# Binding the molybdopterin synthase sulfur carrier subunit with a nanobody

Charged and polar side chains are comfortable in water, so a binder that covers them must repay the hydration they lose. That is the problem at this site on the bacterial molybdopterin synthase sulfur carrier subunit, where acidic helices lie beside strands and loops of mixed polar and nonpolar character.

Target sequence: MLNSSVLSKTAIDHDSKQLSPTIEIKIECFGAIERLLPSDLSLQTKSGMTISDILDDLICRYPKAESLLDRCACAIGEDIIPRQTLLESDSTVVLLSPVAGG

Starting nanobody sequence: QVQLQESGGGLVQAGGSLRLSCTTSGFTRSLQVSSWFRQAPGEEREFVGAISRSGGGTDYADSVKGRFTISRDNAKNTFYLQMNSLKTEDTAVYYCAKGTSYAYWDRPEEYDYWGQGTQVTVSS

All structures and outcomes here come from computational prediction rather than measurement, and real binding may differ. Numbering runs sequentially along each chain, without an antibody scheme. Each variant is built on the best design so far, called the template.

At the start, the binder's CDR1 loop faces the helices, with R29 forming salt bridges to target D56 and E66. CDR2 spreads from target D53 and D56 to L19 and S20, while CDR3 covers target Q44, K46 and M49.

## G57->I

Compared with the starting template, G57->I is computed to be roughly flat for binding. Binder G57, in CDR2, only grazes target G48, M49 and D53, whereas isoleucine rests against the first two. Elsewhere, binder Q32 and S52 lose hydrogen bonds and R29 leaves target I59, which may cancel the gain. The template keeps glycine.

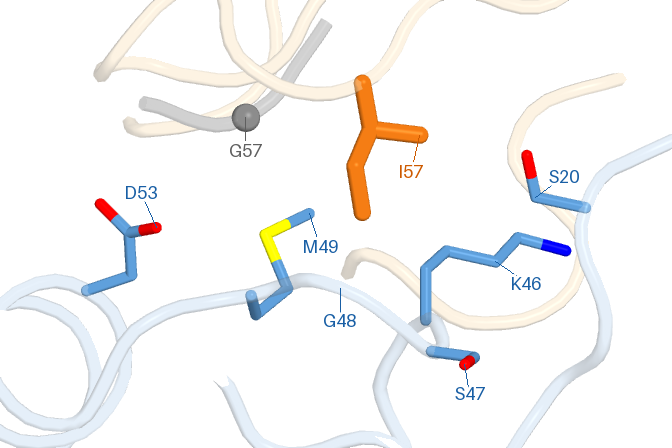
G57->I, with the old residue in gray, the new side chain in orange, and target residues including G48, M49 and D53 in blue. Each close-up shows one of several predicted models, with close polar atoms joined by dashes; the text counts only contacts that most of the models share.

## A103->V

All told, the A103->V variant is predicted to bind more strongly. The CDR3 alanine touches target Q44 and hydrogen-bonds through its backbone to target K46. Valine keeps both interactions and also reaches target T45. Its branched side chain probably covers the strand better, outweighing a lost hydrogen bond from binder Y104 to target Q44. V103 joins the template.

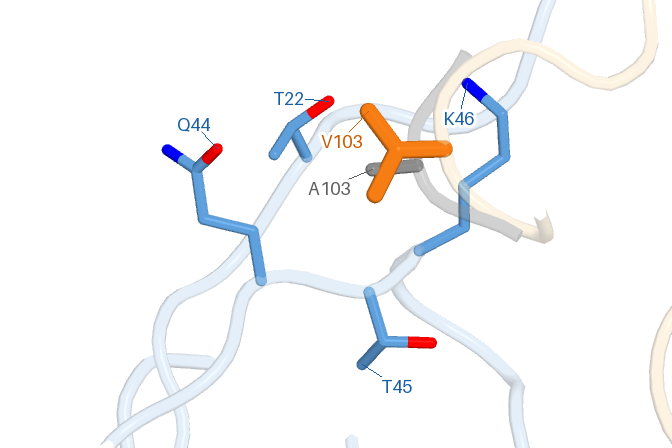
A103->V beside target T22, Q44, T45 and K46.

## R53->K and Y102->L

Together, R53->K and Y102->L leave the nanobody a far stronger predicted binder. In the template, binder R53 leans on target D56, and lysine forms a salt bridge there. Binder Y102 lies against target M49 and D53, while leucine sits against target T45 and D57 and makes a backbone-to-backbone hydrogen bond with K46.

The pose shifts. Binder D59 gains a salt bridge to target K46 and binder Q32 bonds to the backbone of target D53, while binder S52 and S54 lose hydrogen bonds. The smaller leucine may let CDR3 settle against the strand, though this pair cannot separate the two contributions. Both replacements are carried forward.

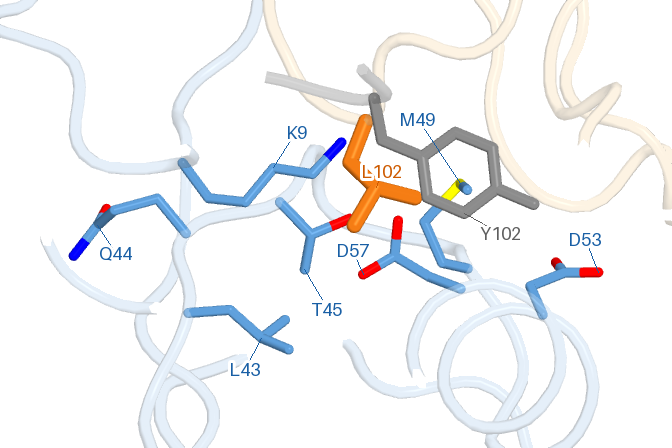
Y102->L among target residues including T45, M49, D53 and D57.

## T100->D and L102->Y

Relative to the template, T100->D with L102->Y is expected to be highly detrimental to binding. Tyrosine returns to target M49 and D53, giving up leucine's backbone bond. The pose shifts, and binder R29 loses target D56 and I59.

Binder T100 has no lasting contact, and aspartate only brushes target C60. The tyrosine plausibly undoes the earlier fit, although an added negative charge near acidic helices could also cost something. Neither replacement is kept.

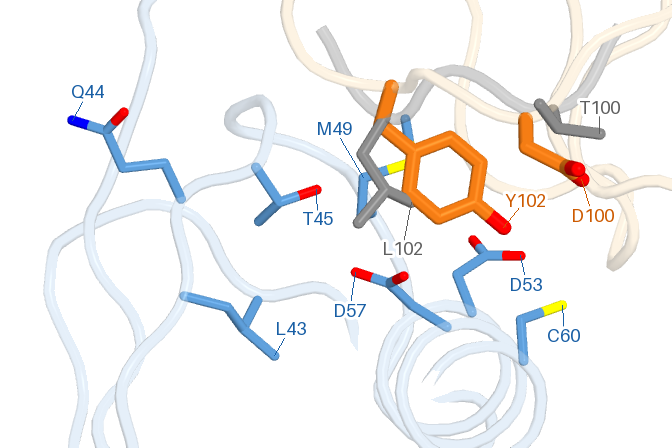
L102->Y and T100->D near target T45, M49, D53, D57 and C60.

## G56->S and V103->A

Computationally, the binder carrying G56->S and V103->A binds less favorably than the template. Binder G56 skims target G48 and L86, and serine adds a hydrogen bond to the G48 backbone. Binder V103 now covers target T22, Q44 and T45, of which alanine retains only Q44. The salt bridge from binder D59 to target K46 also disappears. New contacts apparently fail to repay these losses, and the template stands.

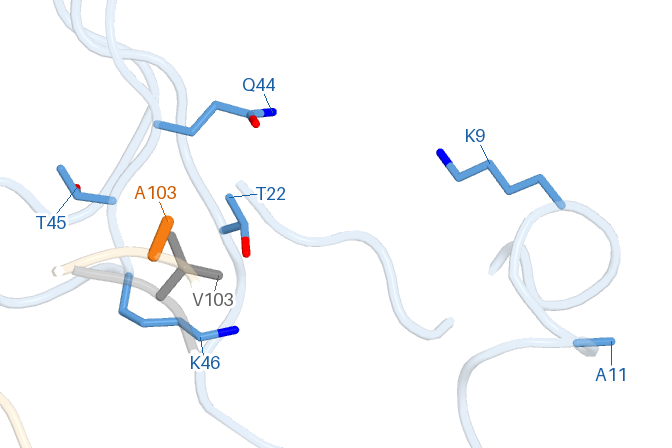
V103->A with target residues including T22, Q44, T45 and K46.

## Q32->R and Y104->S

Against the template, Q32->R with Y104->S is computed to be negative for binding. Binder Q32 rests on target D53 and hydrogen-bonds to its backbone. Arginine trades that bond for a salt bridge with target D57 and broader contact that includes M49. Meanwhile binder R29 loses close contact with target D56 and I59, and binder S30 leaves target C60.

Binder Y104 only grazes target I12, and serine finds no steady partner. The disturbance of CDR1 therefore seems the likelier cause. Neither replacement is kept.

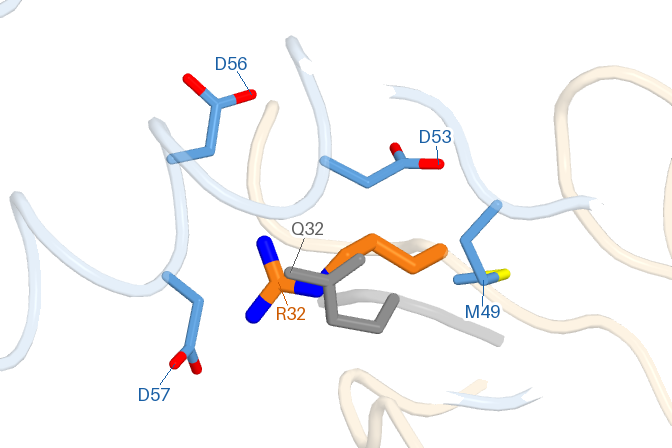
Q32->R beside target M49, D53, D56 and D57.

## L102->Y and Y104->S

The variant with L102->Y and Y104->S is predicted to bind far more weakly. It cannot be placed reliably on the target, so there are no new contacts to interpret. In the template, binder L102 engages target T45, K46 and D57, while binder Y104 is peripheral. That makes the loss of leucine the stronger suspect. The template is unchanged.

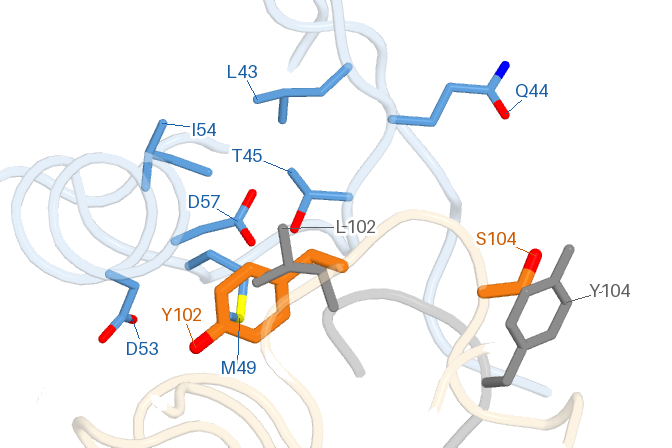
L102->Y and Y104->S with target residues including Q44, T45, M49 and D57.

## V103->A

On its own, V103->A leaves the nanobody a weaker predicted binder. Alanine still meets target Q44 and T45 but no longer reaches T22. Valine has now outperformed alanine as a single change in two backgrounds, suggesting that its extra methyl groups usefully cover the strands. Threonines have methyl groups too, so this polar-looking patch can accept a nonpolar partner. V103 stays.

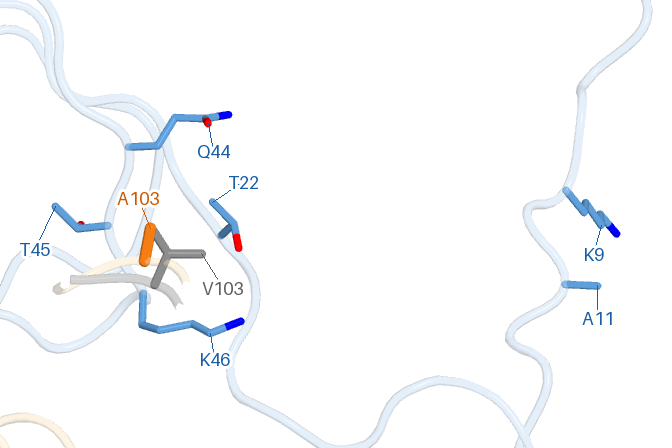
V103->A near target K9, A11, T22, Q44 and T45.

## Q32->R and T100->I

Q32->R with T100->I is expected to be detrimental to binding relative to the template. Neither threonine nor isoleucine at binder position 100 holds a target contact. Arginine again exchanges glutamine's bond to the target D53 backbone for a salt bridge with D57, and again binder R29 and S30 lose packing along the helix.

Seeing the same pattern with different companion replacements suggests that arginine unsettles its CDR1 neighbors. A new salt bridge has to be weighed against what it displaces. Both replacements are dropped.

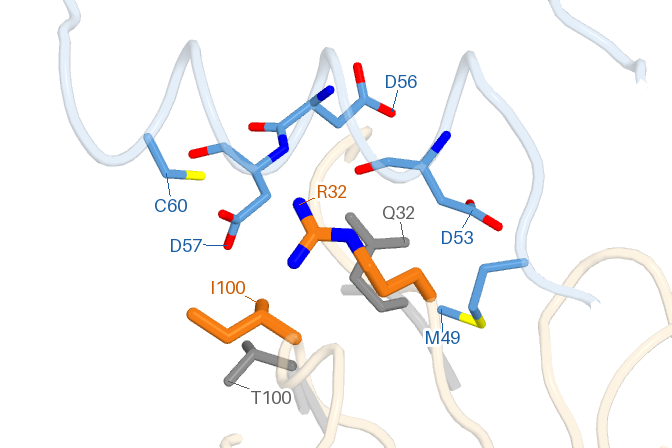
Q32->R and T100->I near target M49, D53, D56, D57 and C60.

## R29->Y

In the computation, the binder carrying R29->Y binds far less favorably than the template. Binder R29 lies along target D56 and I59 and forms salt bridges with D56, E66 and D70. Tyrosine touches target I59 and C60 and hydrogen-bonds to E66, but a neutral ring cannot balance an acidic cluster. The missing charge is probably the main cost, and binder Q32 also loses its bond to target D53. R29 stays.

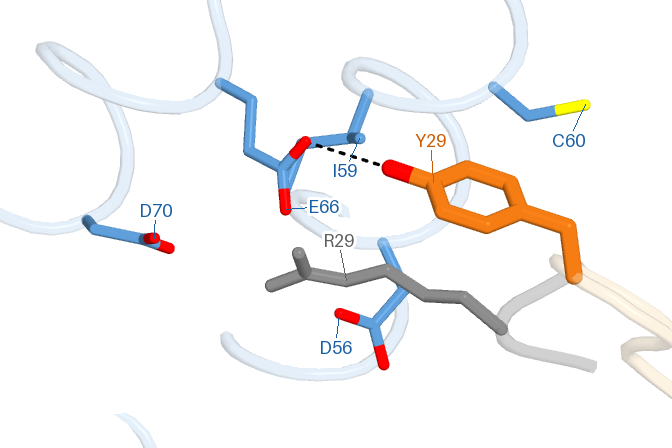
R29->Y among target D56, I59, C60, E66 and D70.

## G57->V and T58->Q

Compared with the template, G57->V with T58->Q is computed to be positive for binding. Binder G57 makes a backbone hydrogen bond with target G48. Valine instead nestles against target K46, G48 and M49, and binder V103 gains a backbone bond to K46. Binder position 58 only skims target S20 as either threonine or glutamine.

The contacts point toward valine, but its effect is not isolated. The similar isoleucine was neutral in the starting design, so size, pose or the accompanying glutamine may matter. Both replacements enter the template.

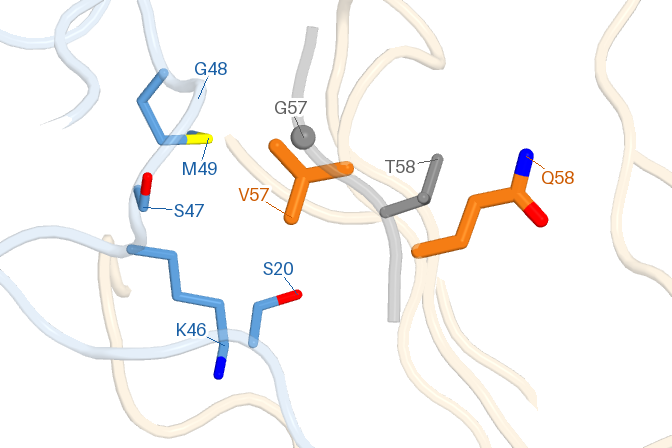
G57->V and T58->Q beside target S20, K46, S47, G48 and M49.

## L102->R and V103->D

Overall, the variant with L102->R and V103->D is predicted to bind much more weakly. No dependable bound arrangement emerges, so only the old contacts can guide us. Between them, binder L102 and V103 cover target T22, Q44, T45 and D57, and both backbones bond to target K46. Charged side chains would probably be costly to strip of water in this snug region. Neither is kept.

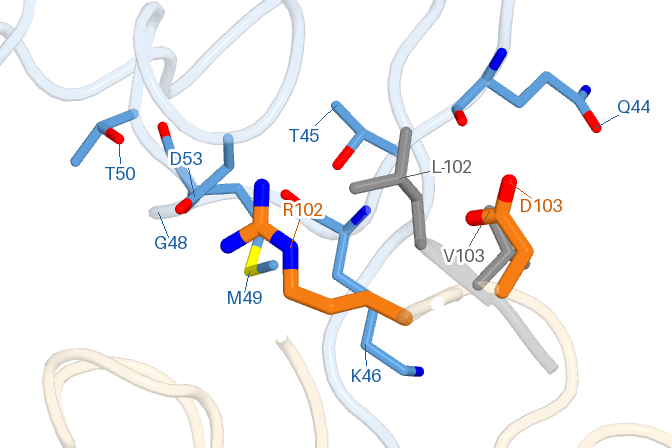
L102->R and V103->D, overlaid on the template's pose, near target Q44, T45, K46, M49 and D53.

## L102->H

L102->H makes the nanobody a far weaker binder in the prediction. Leucine's contacts with target T45 and D57 and its backbone bond to K46 give way to a glancing touch on K46. Binder K53 also loses a salt bridge to target D53. This single replacement shows that position 102 matters in itself. A compact aliphatic side chain seems to fit where polar rings do not, consistent with the tyrosine variants. L102 stays.

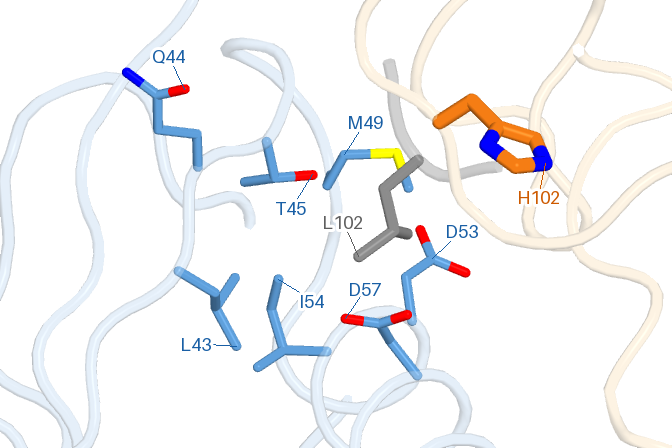
L102->H among target residues including T45, M49, D53, I54 and D57.

## Y104->D

Y104->D is expected to be about neutral for binding relative to the template. Binder Y104 lightly brushes target Q44, and aspartate is just as marginal against target K46. Binder V57 and V103 lose some contacts while binder K53 moves against target D53. Tolerance of so large a chemical change suggests that this side chain contributes little. The template keeps tyrosine.

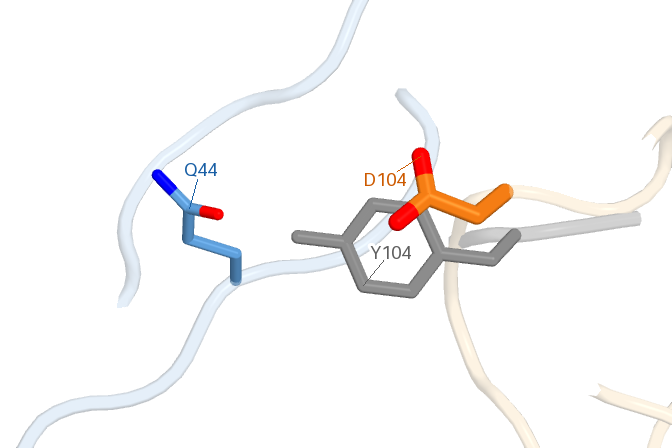
Y104->D beside target Q44.

## Q32->D

As modelled, the binder carrying Q32->D binds far less favorably than the template. Glutamine lies against target D53 and bonds to its backbone, whereas aspartate holds no steady contact. The salt bridge from binder K53 to target D53 goes too. Aspartate is shorter, lacks the amide hydrogen-bond donor, and is probably repelled by the acidic helix. Q32 stays.

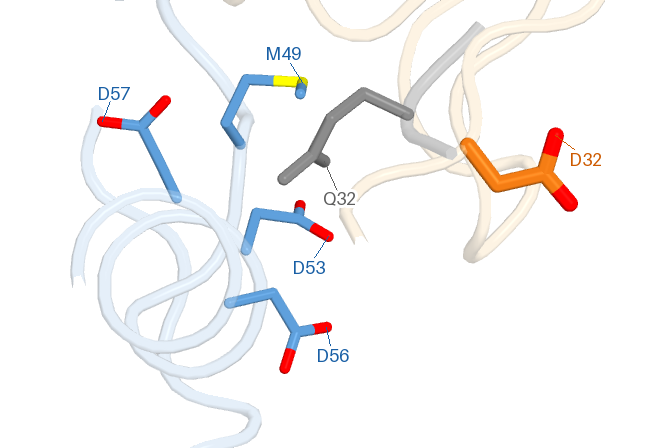
Q32->D near target M49, D53, D56 and D57.

## S30->M and K53->N

Against the template, S30->M with K53->N is computed to be strongly negative for binding. Binder S30 touches target C60, and methionine extends that contact to I59. Binder K53 forms salt bridges with target D53 and D56, but the shorter, neutral asparagine engages neither. Losing those charge pairs is the likelier explanation, although a cost from methionine cannot be excluded. Neither replacement is kept.

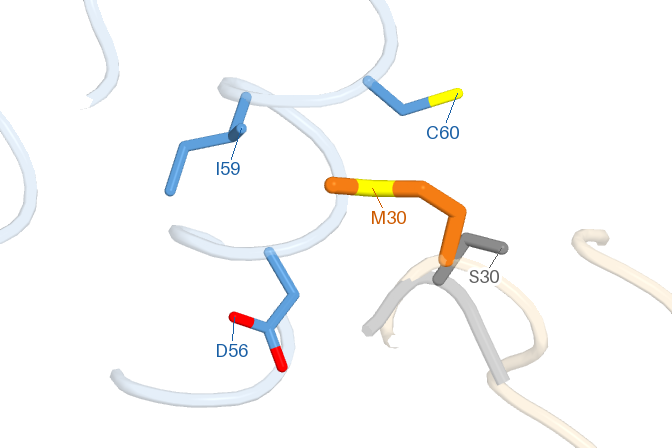
S30->M beside target D56, I59 and C60.

## What this target wants from a binder

The best design overall carries R53->K, G57->V, T58->Q, Y102->L and A103->V. Its predicted binding is far better than that of the starting nanobody, and its interface is modelled with confidence.

Final sequence: QVQLQESGGGLVQAGGSLRLSCTTSGFTRSLQVSSWFRQAPGEEREFVGAISKSGGVQDYADSVKGRFTISRDNAKNTFYLQMNSLKTEDTAVYYCAKGTSLVYWDRPEEYDYWGQGTQVTVSS

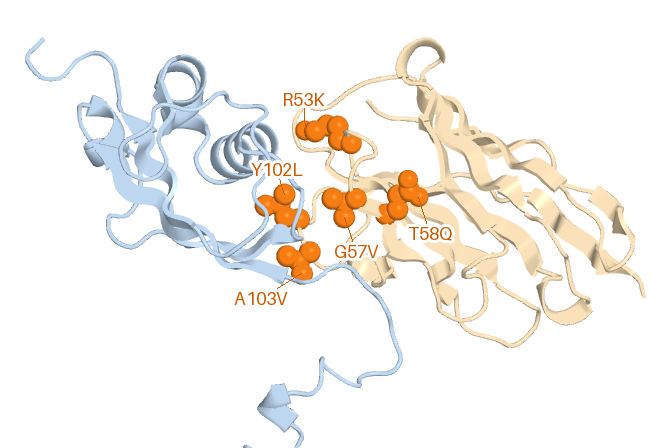
The whole final complex, with the target in pale blue, the binder in pale orange, and side chains that differ from the start as orange spheres.

Along the acidic helices, the predictions favor well-placed positive charge: binder R29 for target D56, E66 and D70, and binder K53 for target D53 and D56. At binder position 32 they favor neutral glutamine, which bonds to the helix backbone.

Along the strands, they favor aliphatic L102 and V103 in the binder, with both backbones bonded to target K46. Binder V57, tested only together with Q58, joins binder W105 against target K46 and M49. Binder D59 holds target L19 and S20 and pairs with K46, while binder position 104 appears tolerant.

The predictions argue against removing the charge at binder positions 29 or 53, placing an acid or probably arginine at 32, putting rings or charges at 102, and shrinking 103 to alanine. An added contact is unlikely to help if it costs the neighboring residues their hold on the target.